The target is a putative transcriptional regulator from Gammaproteobacteria.

Target sequence: MPTTNEKYLTYEQVADLLCMSTGGLRNRMSRGELMPPSVKVGRRRLFPQSELHKWLAEQGGLLTQGSN

Starting nanobody, numbered straight along the chain: QVQLVETGGGLVQAGGSLRLSCAASGRTSSIGHMAWFRQAPGTEREFVALISRGGTALYADSVKGRFVISRDNDKNMAYLQMNSLKSEDTAIYYCGATGRGRKLPGLGPSSVDYWGQGTQVTVSS

The predicted pose of the binder on its target:
């Protein structure tokens, strides 16, 4: 699953980056709202850093516009 | 009001290392993310790395694996350890910070609420 250079982030780490609680982030996921790409590894959901970086670069303006 | 001051810039040979420091003062409890950007002559200020208050870091592809961002929340410091430096890393490096925790972290300079004065890093061959 992990590549040599790929780092994976947990829900808690992603929530930390997005400035929301882990519960808030889980609620976004359950509601099908816009989320960074993720994969399931067993019972855990992990977020590849390379995909998160691309998502933030692409979505920062869109999410800012939509939020405000 | 937050003030940021960068130190640690200088001249270094290609392949070398340098560590930048950023000291925050003022209303530091309101700081969310801390970040490093850089600007070479004739270019726009570009994202280098950011770190959340909880210690989660992201890096630009051009520096991933070579640079390490860290922070010390008790001392209100952020650090950028730069290893395996290349001539294309030559730039003015700016410390940035975002306020409060409600915005998505931006990867562009417009998302930064507070800037330092910058510190020059020059990588010679």
């Amino acid at each position: 699953m992990p590549t040599t250079n790929e780092k994976y982030l947990t829900y808690e780490q992603v929530a930390d980056l997005l400035c929301m609680s882990t519960g808030g982030l889980r609620n976004r996921m359950s509601r099908g709202e816009l989320m960074p790409p993720s994969v399931k590894v067993g019972r855990r959901r992990l977020f590849p850093q390379s995909e998160l970086h691309k998502w933030l670069a692409e979505q920062g303006g869109l999410l800012t516009q939509g939020s405000n | 009001q937050v003030q940021l001051v960068e130190t640690g810039g200088g001249l270094v040979q290609a392949g070398g290392s340098l560590r930048l420091s950023c000291a925050a003062s003022g209303r530091t409890s309101s700081i969310g993310h801390m970040a490093w950007f850089r600007q070479a002559p004739g270019t726009e200020r570009e994202f280098v790395a950011l770190i959340s208050r909880g210690g989660t870091a992201l890096y630009a592809d051009s520096v991933k694996g070579r640079f390490v961002i860290s922070r010390d929340n008790d001392k209100n410091m952020a650090y950028l350890q730069m290893n395996s430096l290349k001539s294309e890393d030559t730039a003015i490096y700016y410390c940035g910070a975002t306020g409060r925790g409600r915005k998505l972290p931006g990867l562009g300079p417009s998302s930064v609420d507070y800037w330092g004065q910058g510190t020059q890093v020059t990588v010679s061959s």

All structures and outcomes here come from a prediction model, and real binding may differ.

The first mutant is T56N+G101L. T56, in CDR2, hydrogen-bonds to target D16 and lies against target Q13 and L17, while G101 in CDR3 has no consistent contact. It ranks level with the starting design, which stays the template. N56, also small and polar, reproduces threonine's contacts, and L101 only grazes target C19.

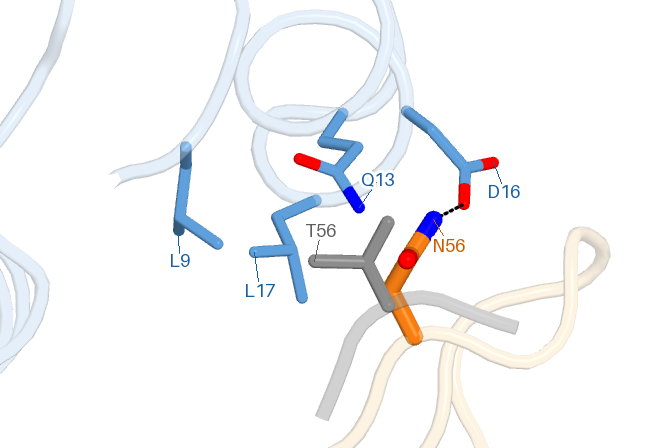
T56N near target Q13, D16 and L17, with the old side chain gray, the new one orange and target residues blue. The close-ups each come from a single predicted structure, whose polar contacts are dashed; the text counts only contacts that most of the models share.

T56R+K103R changes the same threonine and a CDR3 lysine that brushes target L18 and C19. Predicted affinity is lower. The model cannot place this binder reliably, so there are no contacts to interpret, though arginine may be an awkward fit in threonine's space.

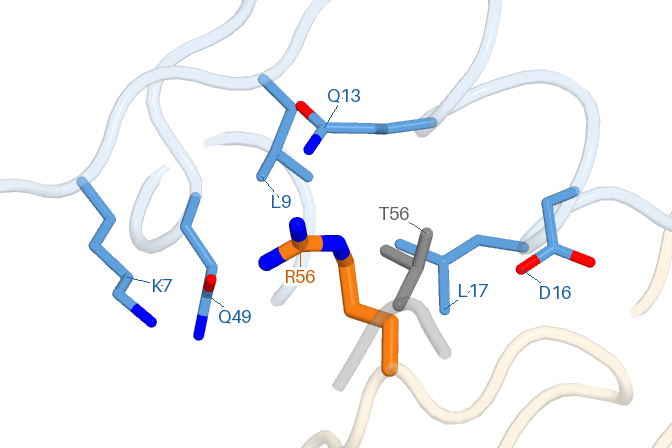
T56R with target Q13, D16, L17 and Q49.

Next is L50F+S52F, both in CDR2. L50 lightly touches target L17, and S52 sits against target D16 and hydrogen-bonds to it. This mutant ranks lower, and no dependable pose emerges. Phenylalanine cannot supply serine's hydrogen bond, and the added rings may crowd the target helix.

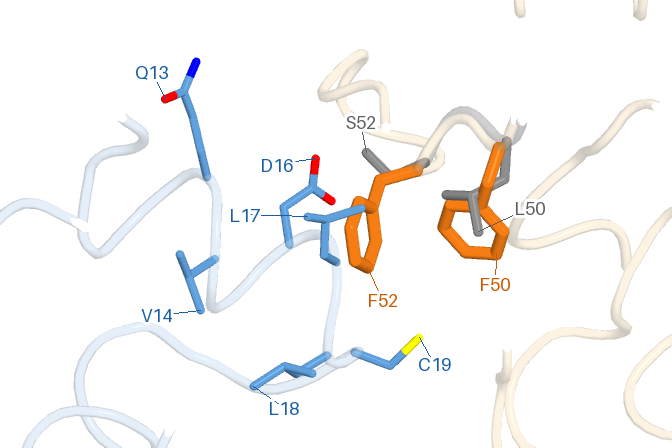
S52F and L50F, laid onto the earlier pose, near target D16, L17 and L18.

In L58G+Y59L, the CDR2 leucine being replaced rests on target L17 and Q49, and the tyrosine bonds through its backbone to target H53. By the model, the result is less likely to bind. Its placement is uncertain, but stripping the hydrophobic side chain from 58 is a plausible cause.

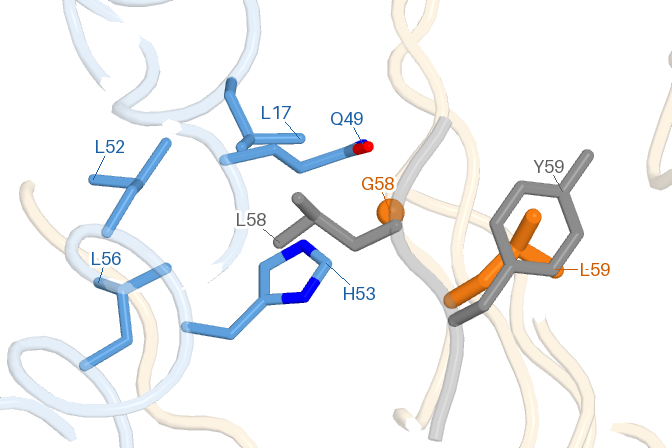
L58G and Y59L beside target L17, Q49 and H53.

Y59N+G101D revisits that tyrosine and the noncontacting glycine. Predicted affinity is essentially unchanged, so the template stays. N59 just reaches target Q49 and H53, and D101 finds no partner. The aromatic ring at 59 appears dispensable.

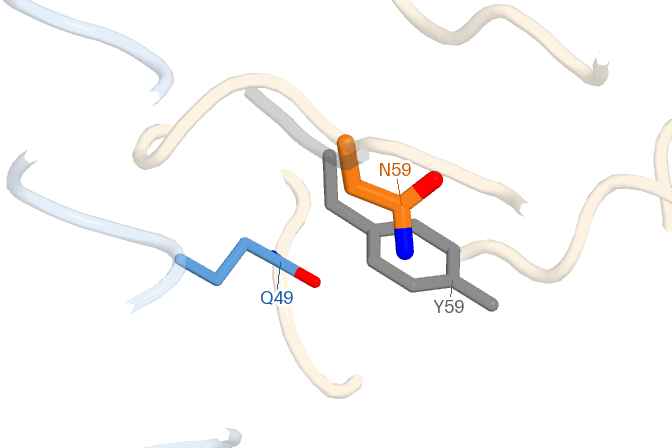
Y59N near target Q49.

G54R+P105K swaps a CDR2 glycine that skims target D16 and a CDR3 proline nestled against target L17, L18 and L56. It ranks higher and becomes the template. R54 lies against D16, suiting an acidic patch, while K105 has no stable contact.

The binder also shifts. Its L58 trades target L17 for L52, framework K64 forms a salt bridge with target E6, and binder L104 pairs backbones with target L18. Y59 loses its bond to target H53. Removing the rigid proline may let CDR3 resettle, but neither swap can be credited alone.

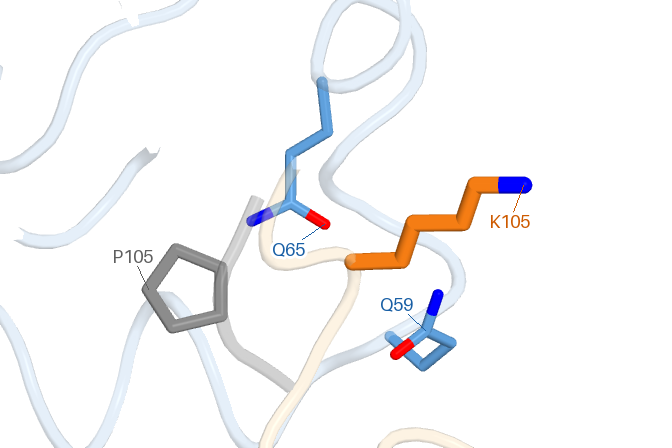
P105K, with the old binder laid onto the new pose, near target Q59 and Q65.

L58P+Y59G comes next. In this template, L58 fits against target Q49, L52 and H53, and the Y59 backbone bonds to Q49. Predicted affinity is much lower, and the model settles on no clear pose. Proline beside a flexible glycine could distort the strand while also removing leucine's packing.

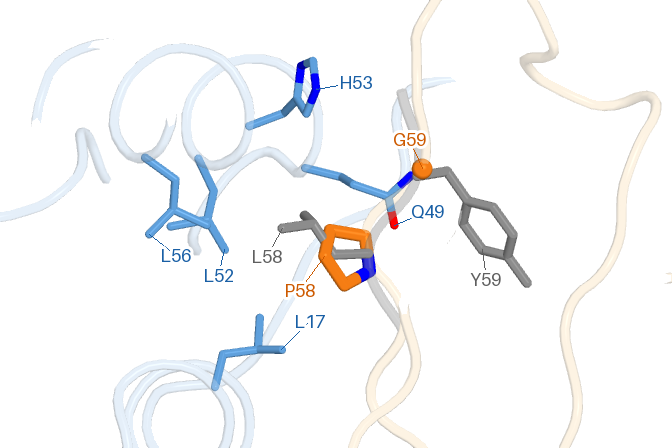
L58P and Y59G with target Q49, L52 and H53.

T56N+K103Y alters the threonine that meets target Q13, D16 and L17, plus the lysine now leaning on target N68. The ranking holds steady, and the template is kept. N56 adds a hydrogen bond to Q13, and Y103 rests on target M20. New contacts evidently need not bring a net gain.

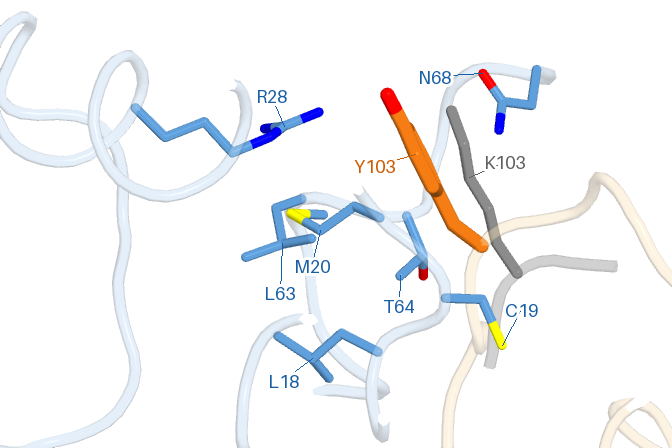
K103Y near target L18, M20 and N68.

T56R+G101N+K105N takes that threonine again, with G101, which grazes target C19, and the unpartnered K105. This mutant is less likely to bind, by the model. R56 forms a salt bridge with target D16, R54 gains one with target E12, and N105 touches target G61. However, binder L58 loses target L52 and H53, and Y59 loses its backbone bond. The charge pairs may come at the expense of CDR2's seating.

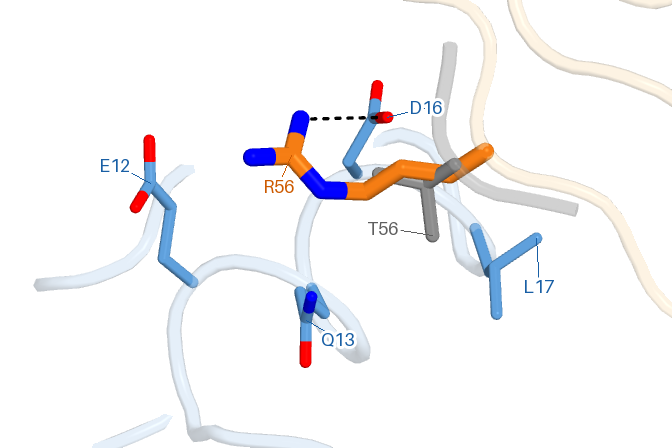
T56R among target E12, Q13, D16 and L17.

G99R+K103L+G106M is entirely within CDR3. G99 has no regular contact, K103 leans on target N68, and G106 skims target L56. Predicted affinity is much higher, and these swaps enter the template.

L103 settles on target M20 and L62, and M106 on target L63, while R99 stays unengaged. Binder K105 now lies along L62 and L63 and pairs backbones with L62, although binder L107 loses target H53. Covering these greasy loop residues probably helps, but the swaps' separate shares are unknown.

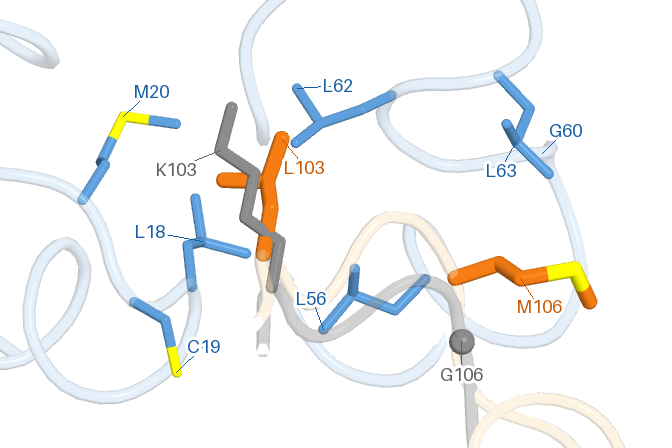
K103L and G106M near target M20, L62 and L63.

S52T+K105P changes the serine bonded to target D16 and the lysine running along target L62 and L63. It ranks far lower. T52 keeps the D16 bond and adds packing, and P105 touches target L56 and L63. Proline has no backbone NH to donate, and the bond to L62 disappears, along with binder L103's contact there. Binder H33 and L58 also lose target C19 and L52, respectively. Losing hold of the target loop is a likely cause.

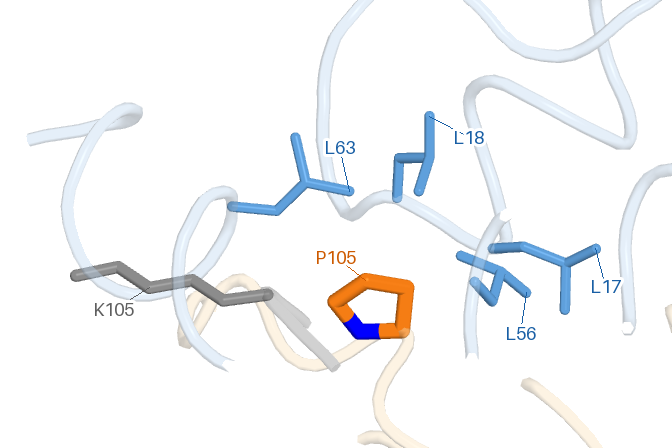
K105P, with the old binder laid onto the new pose, near target L56 and L63.

With R54S+G101A, the arginine in question currently forms a salt bridge with target E12 and lies on D16, while the glycine brushes target C19. The model finds this mutant much less likely to bind. S54 hydrogen-bonds to D16, A101 still only brushes C19, and binder L107 loses target A57. Since 101 tolerated larger residues earlier, I suspect the missing arginine.

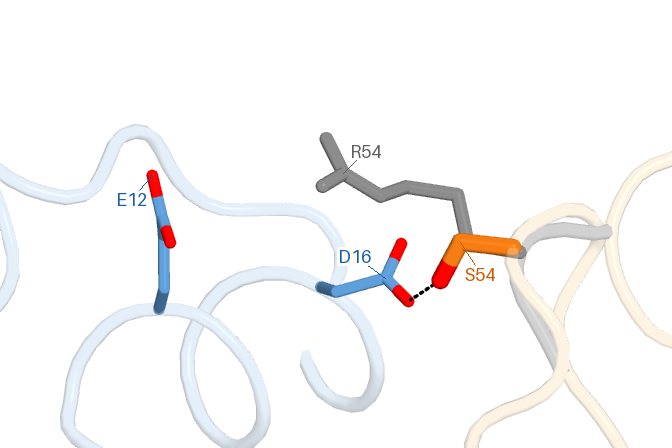
R54S beside target E12 and D16.

A57I+Y59Q swaps a binder alanine that just touches target Q49 and the tyrosine whose backbone bonds to it. The mutant ranks higher and takes over as the template. Binder Q59 keeps that bond, and I57 makes only glancing contact with target L17 and Q49. The contacts hardly explain the gain, though isoleucine's preference for strands might steady CDR2.

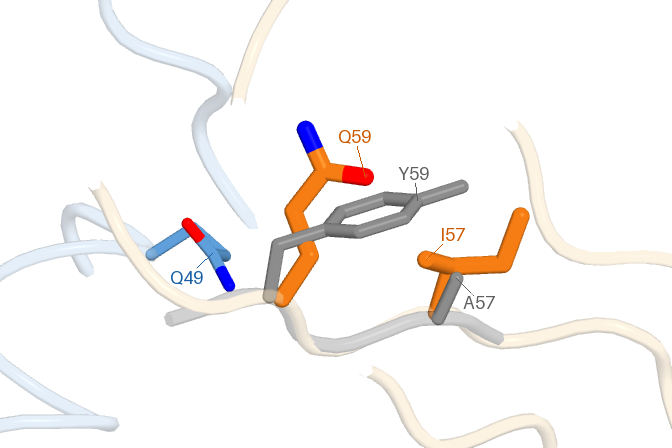
Y59Q and A57I near target Q49.

In L58Y+R102K+L104W, L58 starts out against target Q49, L52 and H53. R102 skims target L18 and C19, and L104 lies on target L17 and L18, pairing backbones with L18. Predicted affinity is far lower.

Y58 reaches more of the target and hydrogen-bonds to H53, W104 extends to target W55 and Q59, and K102 changes little. But the pose moves, separating binder F47, K64 and L103 from target H53, E6 and M20, respectively. The larger rings may push the binder out of position.

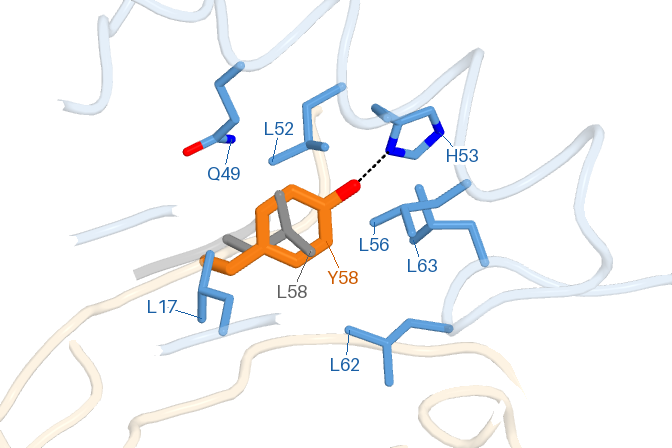
L58Y among target L17, Q49, L52, H53, L56 and L62.

S52Y+K105W replaces the serine bonded to target D16 and the lysine on target L62 and L63. It is far less likely to bind, by the model, which finds no trustworthy arrangement. Either ring could be too bulky, and the earlier mutant with phenylalanine at 52 also lacked a clear pose.

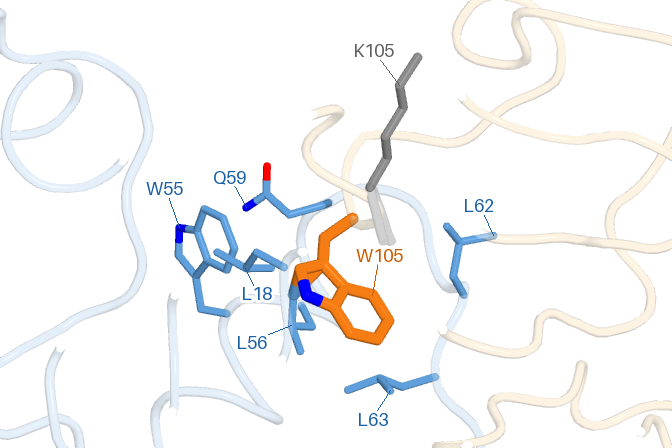
K105W near target W55, L62 and L63.

L50I+L58M changes the leucine grazing target L17 and the one against target Q49, L52 and H53. This ranks lower. Both new residues keep the same partners, yet over in CDR3, L103 and K105 let go of target L62. Small shape changes in CDR2 may be felt across the interface.

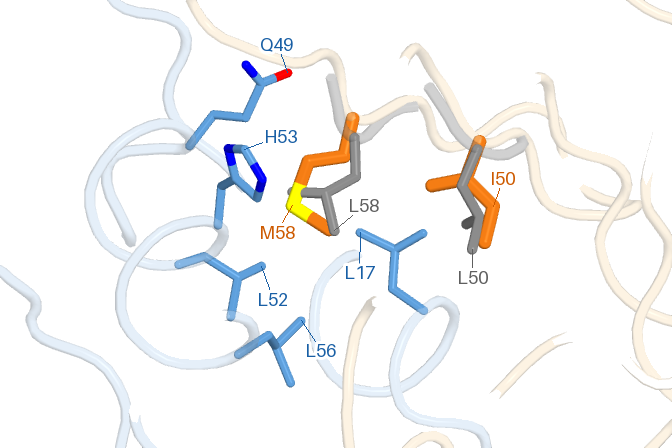
L58M and L50I near target L17, Q49, L52 and H53.

R54H+L58S swaps the arginine, here resting on target D16, and that same leucine at 58. Predicted affinity is much lower. H54 hydrogen-bonds to D16 and S58 to target H53, but the packing at 58 is gone, and binder K105 no longer rests on target L62. The new bonds probably cannot make up for leucine's hydrophobic surface and arginine's charge.

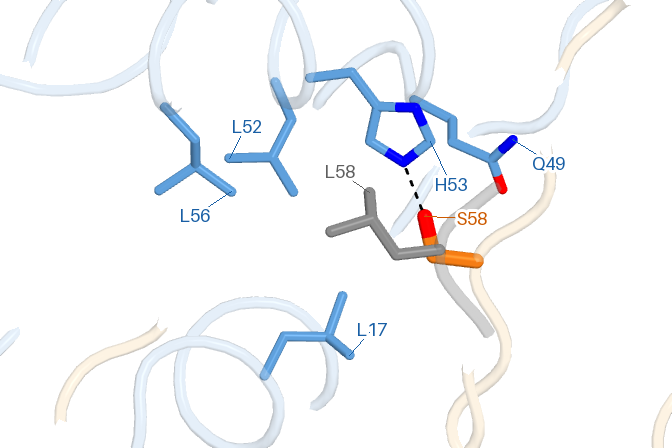
L58S with target Q49, L52 and H53.

The best design overall is G54R+A57I+Y59Q+G99R+K103L+P105K+G106M. It ranks far higher than the start, and its interface is confidently predicted.

Final sequence: QVQLVETGGGLVQAGGSLRLSCAASGRTSSIGHMAWFRQAPGTEREFVALISRRGTILQADSVKGRFVISRDNDKNMAYLQMNSLKSEDTAIYYCGATRRGRLLKMLGPSSVDYWGQGTQVTVSS

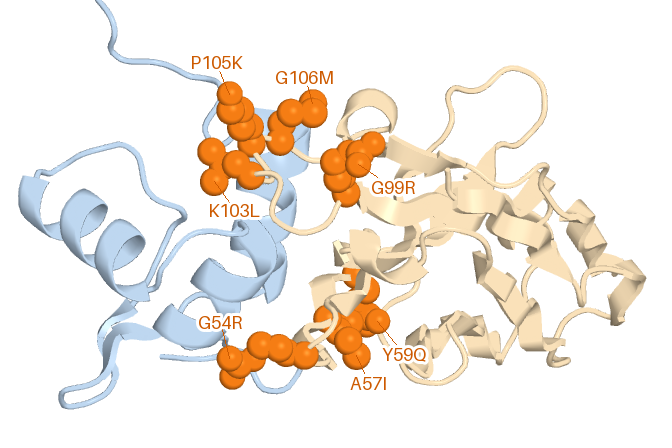
The final complex, with the target pale blue, the binder pale orange and the changed side chains as orange spheres.

Against this target, the predictions favor small polar residues at binder 52 and 56 that hydrogen-bond to target D16, with serine at 52 and threonine or asparagine at 56. They favor arginine at 54, near acidic E12 and D16, and leucine at 58 against target Q49, L52 and H53. Position 59 bonds through its backbone and accepts different side chains, while 101 contributes little. Binder H33 on target L17, F47 on target H53 and K64 paired with target E6 are never varied, but belong to the modelled interface.

In CDR3, the model prefers aliphatic side chains at 103, 104, 106 and 107, covering target L17, L18, M20, L56, L62 and L63. Lysine suits 105, and the backbones of 104, 105 and 107 should remain free to hydrogen-bond to the target.

The swaps to avoid are aromatics at 52, arginine at 56, tryptophan at 104, and replacements for R54, L58 or K105. Each appears only in lower-ranking mutants, though always alongside other swaps. An extra hydrogen bond or salt bridge does not seem to pay when the surrounding packing is lost.